Q: How does a small protein grip a surface that mixes greasy helix faces and tyrosine rings with acidic and amide side chains? That is the problem on SepF, a cell division protein from Spiroplasma, and the candidate is a 66-residue minibinder.

The target sequence: MGWRSKKYKDNDENSNYKTSFQEQIQEFAPKNYQEIESIANVMILQKPIKVNLTTTVENDRRRIIDFLCGISYVIGFVVDKTDIHIYEFKNELS

The starting binder: SEALAREARELIISVVKAEAERGIFSGAYLGRRKAYHKMIRKENPSDEELRAIIEDLRRMKAEVLQ

In silico complex, binder last:
Amino acid sequence: MGWRSKKYKDNDENSNYKTSFQEQIQEFAPKNYQEIESIANVMILQKPIKVNLTTTVENDRRRIIDFLCGISYVIGFVVDKTDIHIYEFKNELS
Amino acid sequence: SEALAREARELIISVVKAEAERGIFSGAYLGRRKAYHKMIRKENPSDEELRAIIEDLRRMKAEVLQ
């Protein structure tokens, strides 16, 4: 197999790759409460997210936030409201 | 196995969803779910251990929904 450390050594993709990872936050814009499980499935893997509730059915906004806050507690994330209806859930170390 | 680990993670989500719907969060259940999540992430539990975690999570969910 010819793809091992030799390729890795000649191409410094890890450096670029690491920079991209540090700044990528997956964004979600759920329309209703029924879309929250896909969001939770990303969070449970320790991945930071941004949730935009601007277009969310009004009665579902609080339900979504309450649920995601519950997940945040289990996985050790913090919640930051960055704008009206916009929230970030991320590891407390970052 | 990864299939069992996925099932356990999905059950953790399901219990949190049930608690959020009820507006009641139990401190006793909270600590166990957090510990189980940590085990799944960092301790590579055996299938036997994962099945025990899954069984306990199912019990928790049933109790939340009562």
């Amino acid at each position: 197999m010819g793809w091992r450390s030799k390729k890795y050594k000649d191409n410094d993709e890890n450096s670029n790759y690491k920079t991209s990872f540090q700044e990528q936050i997956q964004e979600f814009a759920p329309k209703n409460y029924q879309e929250i499980e896909s969001i939770a499935n990303v969070m449970i893997l320790q991945k930071p997210i941004k949730v935009n509730l601007t277009t969310t059915v009004e009665n579902d906004r609080r339900r979504i936030i309450d649920f995601l806050c519950g997940i945040s507690y289990v996985i050790g994330f913090v919640v930051d409201k960055t704008d009206i209806h916009i929230y970030e859930f991320k590891n407390e170390l970052s | 196995s990864e299939a069992l680990a996925r099932e356990a993670r999905e059950l953790i989500i399901s219990v949190v969803k049930a608690e959020a719907e009820r507006g009641i969060f139990s401190g006793a259940y909270l600590g166990r779910r957090k510990a189980y999540h940590k085990m799944i992430r960092k301790e590579n539990p055996s299938d036997e251990e994962l099945r025990a975690i899954i069984e306990d999570l199912r019990r928790m969910k049933a109790e939340v929904l009562q």

A: It has to cover nonpolar surface without stranding polar groups away from water or a partner. All structures here are predicted, and every verdict on binding is computed from them rather than measured.

At the start, the binder's first helix sets R9, I13, V16 and A20 against a mostly nonpolar patch that includes target I44, L45, F67 and I71, while binder K17 and E21 reach toward target E37 and Y33. From the second helix, L30 meets target Y73, H37 meets target I44, V74 and I75, and R41 meets target Q46. Each mutant is made from, and compared with, the incumbent, the best design so far.

Q: What does E to K at position 21 do?

A: Predicted affinity falls sharply. Binder E21 lies against target Y33 and hydrogen-bonds to it, whereas the mutant has no reliable placement. Lysine cannot accept a hydrogen bond from the tyrosine hydroxyl, which may contribute.

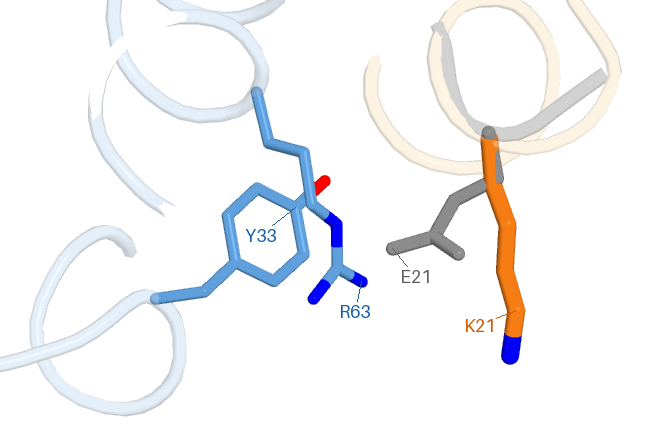
E to K at position 21, overlaid on the incumbent's pose, with the old side chain gray, the new one orange, and target Y33 and R63 blue. Throughout, dashed lines are the polar contacts of just the one model drawn; some don't hold up in repeat predictions, and the text doesn't count them.

Q: And I to F at position 13, with E to D at position 21?

A: This mutant ranks far worse, and its pose is uncertain. Binder I13 nestles among target A40, N41, I44, F67 and I71. A ring may be too bulky there, and aspartate may be too short to reach target Y33, but the effects cannot be separated.

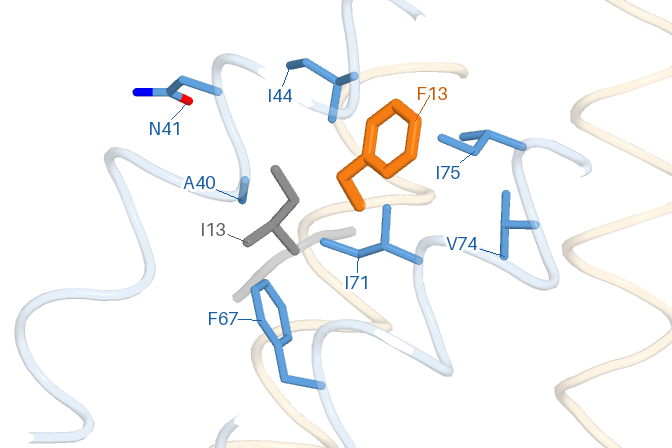
I to F at position 13, amid target A40, N41, I44, F67 and I71.

Q: How about H to N at position 37?

A: It is predicted to bind more weakly. Binder H37 hydrogen-bonds to the backbone of target I44 and rests against I44, V74 and I75. Asparagine keeps only the V74 contact, suggesting that it lacks the ring's reach and surface. The bond from binder E21 to target Y33 also disappears.

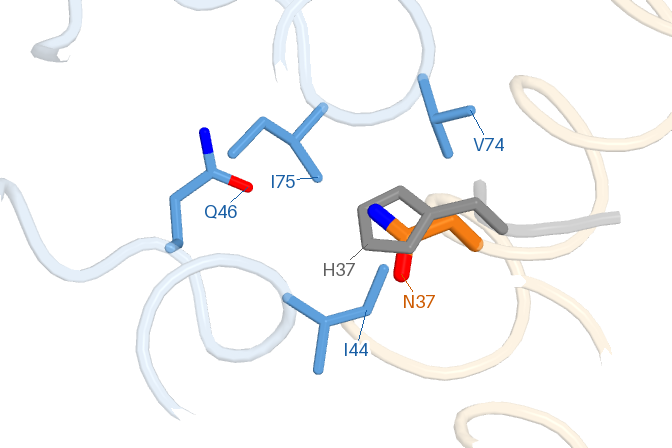
H to N at position 37, with target I44, Q46, V74 and I75.

Q: What comes of K to A at position 17?

A: A predicted loss. Binder K17 forms a salt bridge with target E37 and lies along Y33 and F67. Alanine touches only F67, and binder E21 loses its hydrogen bond too. Lysine probably contributes both its charge and its long carbon chain.

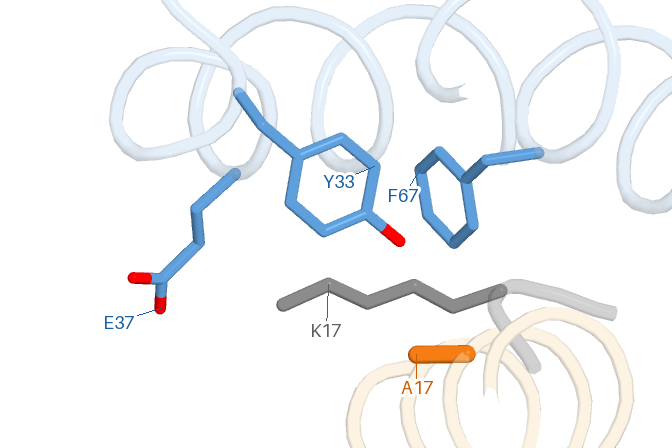
K to A at position 17, with target Y33, E37 and F67.

Q: And K to V at position 17?

A: Valine comes out far behind in the prediction, with no dependable pose. It cannot pair with target E37 either, and its branching near the backbone suits a helix poorly, which might explain a larger loss than alanine's.

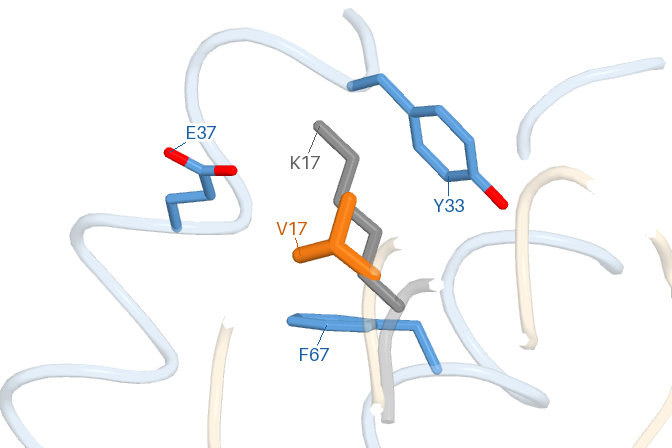
K to V at position 17, beside target Y33, E37 and F67.

Q: What about I to Q at position 13, plus H to F at position 37?

A: Predicted affinity falls steeply, and the binder cannot be placed with confidence. Glutamine brings a polar amide to a largely greasy site, while phenylalanine cannot make histidine's bond to the backbone of target I44. Either or both could be responsible.

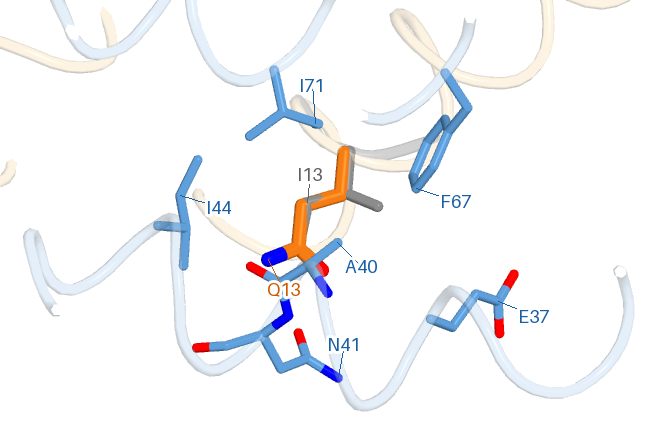
I to Q at position 13, overlaid on the incumbent's pose, with target A40, N41, I44, F67 and I71.

Q: How does K to E at position 34 fare?

A: It ranks about the same, so the incumbent stays. Binder K34 only grazes target Y73 and V74, and glutamate settles against V74. Charge here seems to matter little.

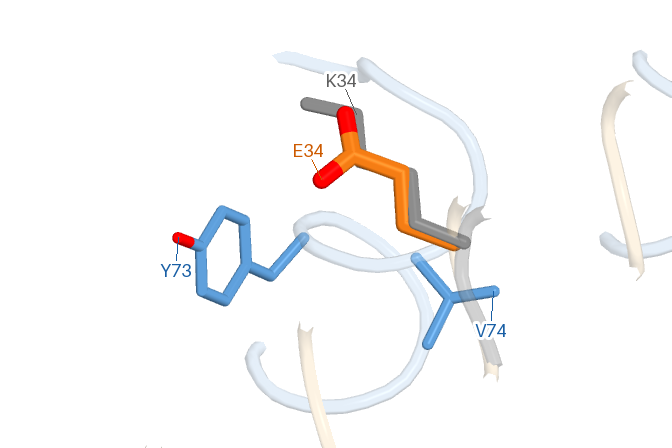
K to E at position 34, with target Y73 and V74.

Q: And H to D at position 37?

A: That is a large predicted loss, leaving no trustworthy pose. Aspartate would put a short, charged group where histidine covers target I44, V74 and I75, and taking water away from that charge is probably costly.

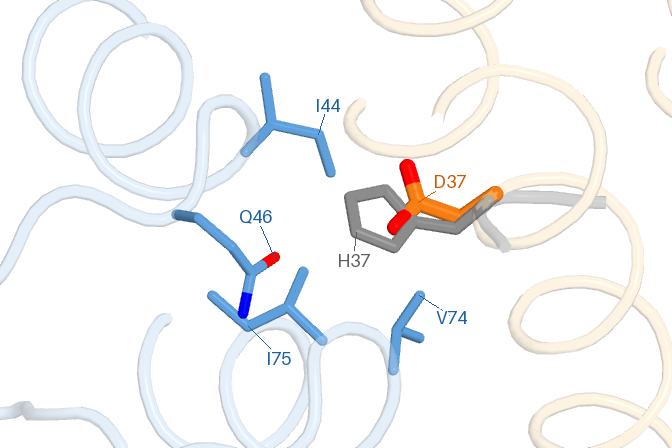
H to D at position 37, overlaid on the incumbent's pose, with target I44, Q46, V74 and I75.

Q: What happens with I to F at position 12?

A: The mutant is predicted to bind much more weakly. Binder I12, in the first helix, hardly reaches target I44 and V74. Phenylalanine engages both, plus I75, and binder F25 gains target G70 and Y73. However, binder R9, I13 and V16 lose target L45, I71 and F67, respectively. The ring may lever the helix out of its seat.

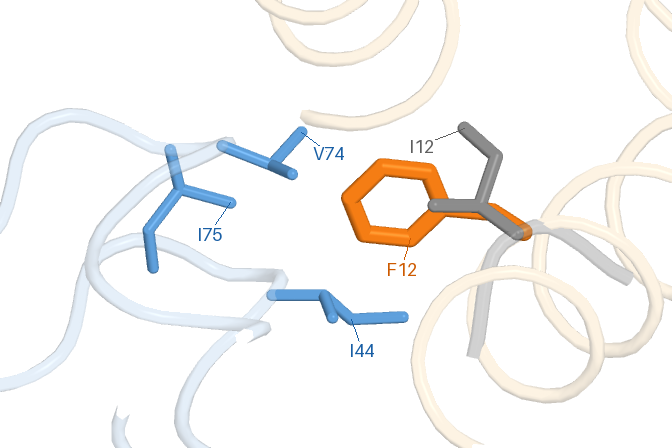
I to F at position 12, with target I44, V74 and I75.

Q: What about L to Y at position 30?

A: It ranks worse. Leucine touches target Y73, and tyrosine spreads over G70 and V74 as well, but binder E21 loses its hydrogen bond to target Y33. These contacts do not clearly explain the decline.

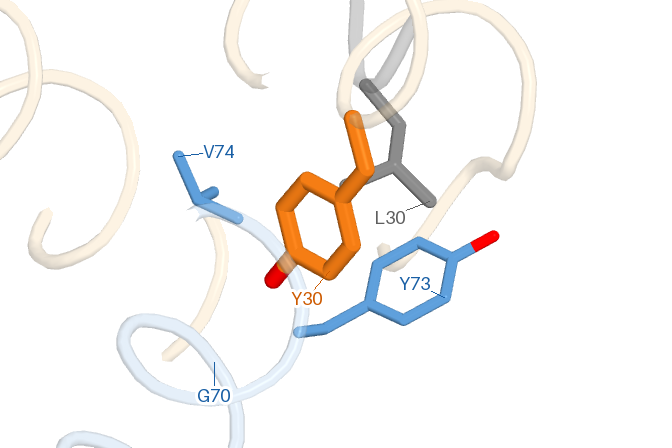
L to Y at position 30, with target G70, Y73 and V74.

Q: And L to E at position 30?

A: Predicted affinity rises, and this mutant becomes the incumbent. Glutamate leans on target Y73 as leucine does. Binder I12 gains target V74 and binder K34 gains target Y73, while target Y33 loses its contact with binder K17 and its hydrogen bond to binder E21. A small shift in seating may be the benefit, and losing that bond is evidently not always decisive.

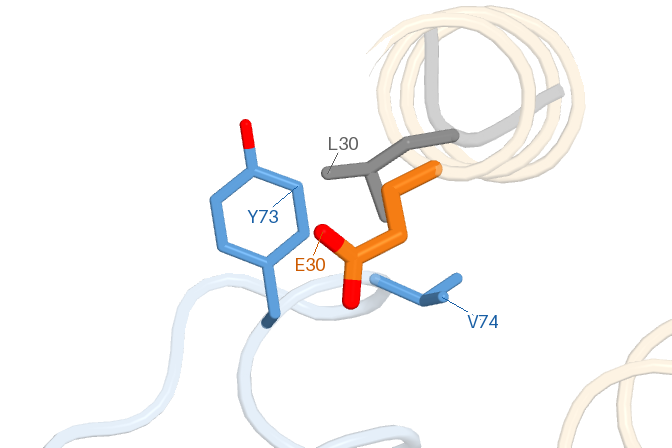
L to E at position 30, with target Y73 and V74.

Q: What does G to R at position 31 do?

A: It comes out ahead in the prediction and is carried forward with E30. Both glycine and arginine merely brush target Y73, so contacts do not account for the gain. Replacing flexible glycine may steady the second helix, and the added charge may matter too.

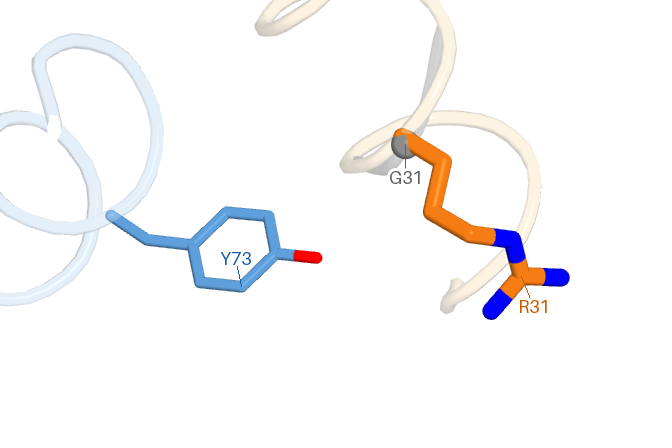
G to R at position 31, near target Y73.

Q: And R to L at position 31?

A: Leucine ranks far worse and makes no lasting contact with the target. Binder K34 loses target Y73 and V74, which binder Y29 and R33 respectively pick up, and binder I12 moves from target V74 to I44. Leucine also favors helices, so helix stability alone is unlikely to explain arginine's advantage. A polar or positive side chain may suit this position better.

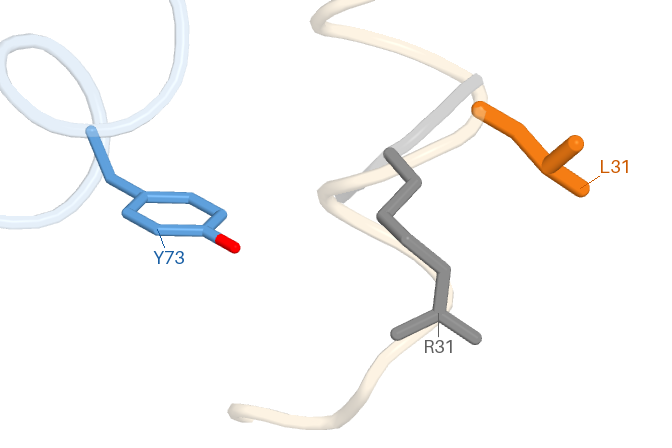
R to L at position 31, near target Y73.

Q: How about R to E at position 9, with K to Y at position 17?

A: The predicted loss is large, and no convincing pose emerges. In the incumbent, R9 lies across target I44 and L45, while K17 pairs with target E37 and touches F67. Tyrosine cannot keep that salt bridge, but the charge reversal at position 9 could also be to blame.

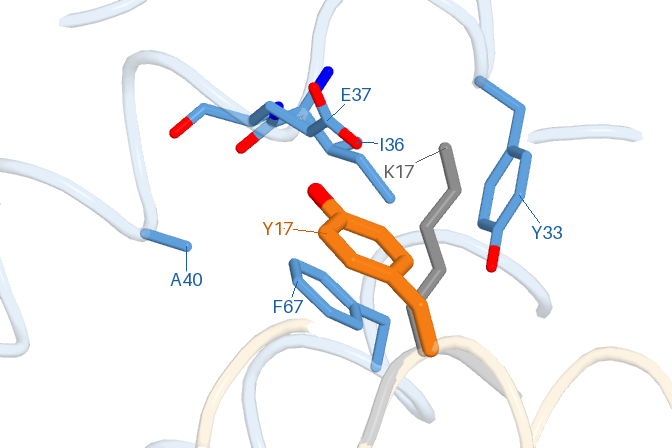
K to Y at position 17, overlaid on the incumbent's pose, with target Y33, E37 and F67.

Q: What follows from E to M at position 30?

A: Predicted affinity is essentially unchanged, and the incumbent keeps E30. Both side chains rest on target Y73, so the negative charge appears dispensable.

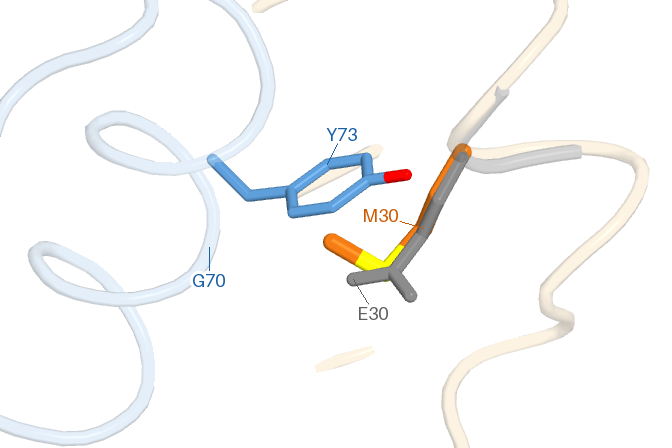
E to M at position 30, with target G70 and Y73.

Q: And E to M at position 30 together with R to M at position 33?

A: This mutant is predicted to bind more tightly and takes over as incumbent. Binder M30 now extends from target Y73 to G70 and V74, and binder M33 presses on V74, which arginine only skims. Binder I12 and H37 give up their contacts with that valine. Since M30 alone is neutral, M33 appears to make the difference, at least beside M30, perhaps because an uncharged, flexible chain covers valine well.

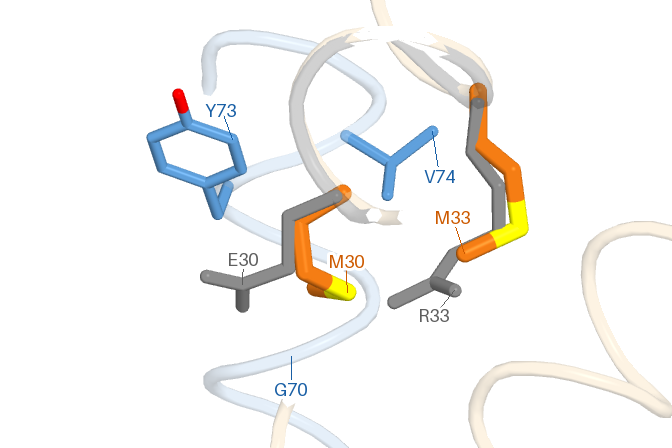
E to M at position 30 and R to M at position 33, with target G70, Y73 and V74.

Q: What about I to Q at position 13, plus M to E at position 33?

A: It falls far behind in the prediction, with its placement unresolved. Both replacements put polar groups against nonpolar surface, one around target I44, F67 and I71, the other at target V74. That mismatch is a plausible cause, though each one's share is unknown.

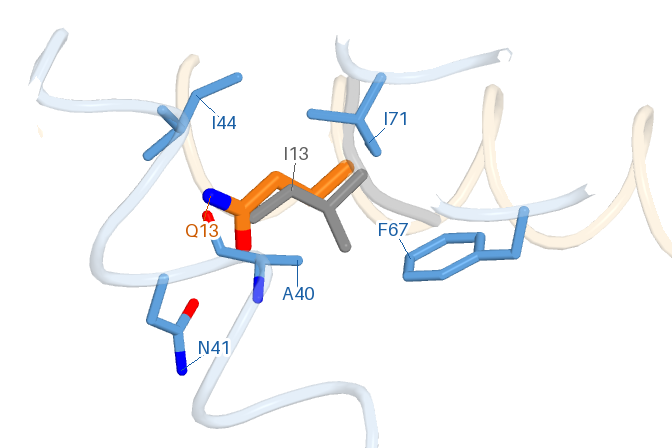
I to Q at position 13, overlaid on the incumbent's pose, amid target A40, N41, I44, F67 and I71.

Q: How do A to P at position 20 and R to L at position 41 fare together?

A: Predicted affinity falls. Proline loses alanine's contact with target F67, and leucine still touches target Q46 but lacks the hydrogen bond that R41 makes in the incumbent. Binder E21 leaves target Y33 and binder F25 leaves target G70, although binder H37 gains target Q46 and V74. Proline may distort the end of the first helix, but either replacement could contribute.

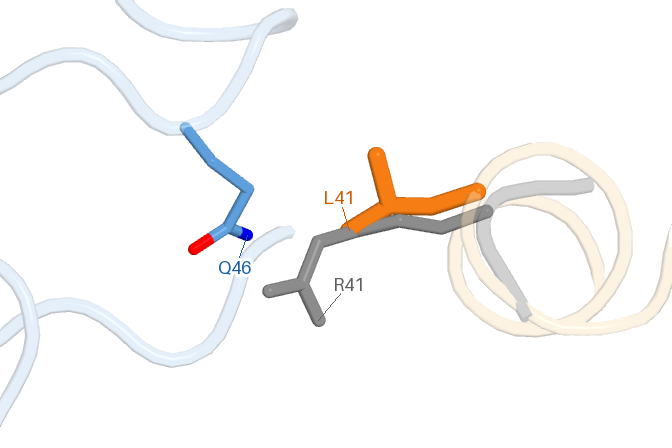
R to L at position 41, with target Q46.

Q: And M to I at position 30?

A: It ranks about level, so M30 stays. Isoleucine keeps target Y73 but not G70 or V74. Binder K17 regains target Y33, and binder K34 loses target Y73. Methionine's wider coverage seems not to be essential.

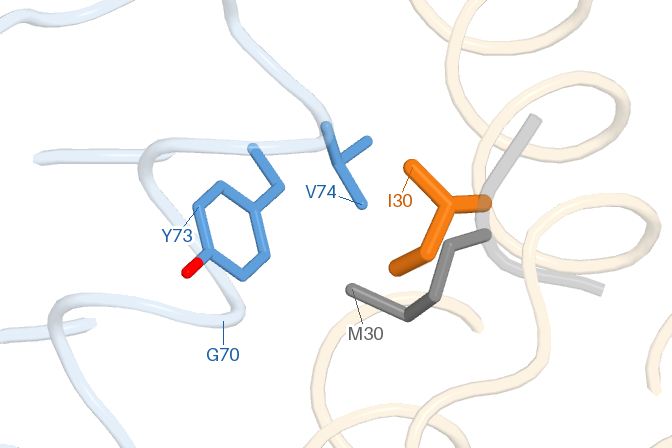
M to I at position 30, with target G70, Y73 and V74.

Q: Which design ranks best overall?

A: The one carrying L to M at position 30, G to R at position 31 and R to M at position 33, all in the second helix. It ranks far better than the start, and its interface is predicted with confidence.

Its sequence: SEALAREARELIISVVKAEAERGIFSGAYMRRMKAYHKMIRKENPSDEELRAIIEDLRRMKAEVLQ

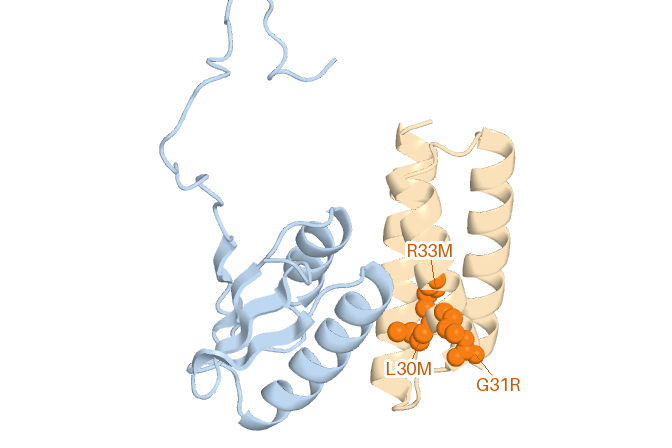
The whole final complex, with the target pale blue, the binder pale orange, and side chains that differ from the start as orange spheres.

Q: So what does this target want from a binder?

A: The predictions favor a first helix with aliphatic side chains at I13, V16 and A20, covering the patch around target F67. Around them, binder R9 lies over target I44 and L45, K17 offers a long, positive chain to target E37, and E21 hydrogen-bonds to target Y33. The case for R9, I13, A20 and R41 rests on contacts and paired replacements, and that for V16 on contacts alone.

On the second helix, they favor histidine at 37, which combines packing with a bond to the target's backbone, methionine at 33 against target V74, and arginine at 31 despite its slight contact. Binder R41 supplies a hydrogen bond to target Q46. Position 30, beside target Y73, accepts glutamate, methionine or isoleucine in the backgrounds tried, and position 34 tolerates either charge in the starting design.

The predictions argue against small nonpolar residues at 17, lysine at 21, asparagine or aspartate at 37, leucine at 31 and, less certainly, a polar residue at 13 or proline at 20. They also disfavor phenylalanine at 12 and tyrosine at 30, both of which touch more of the target yet lower predicted affinity.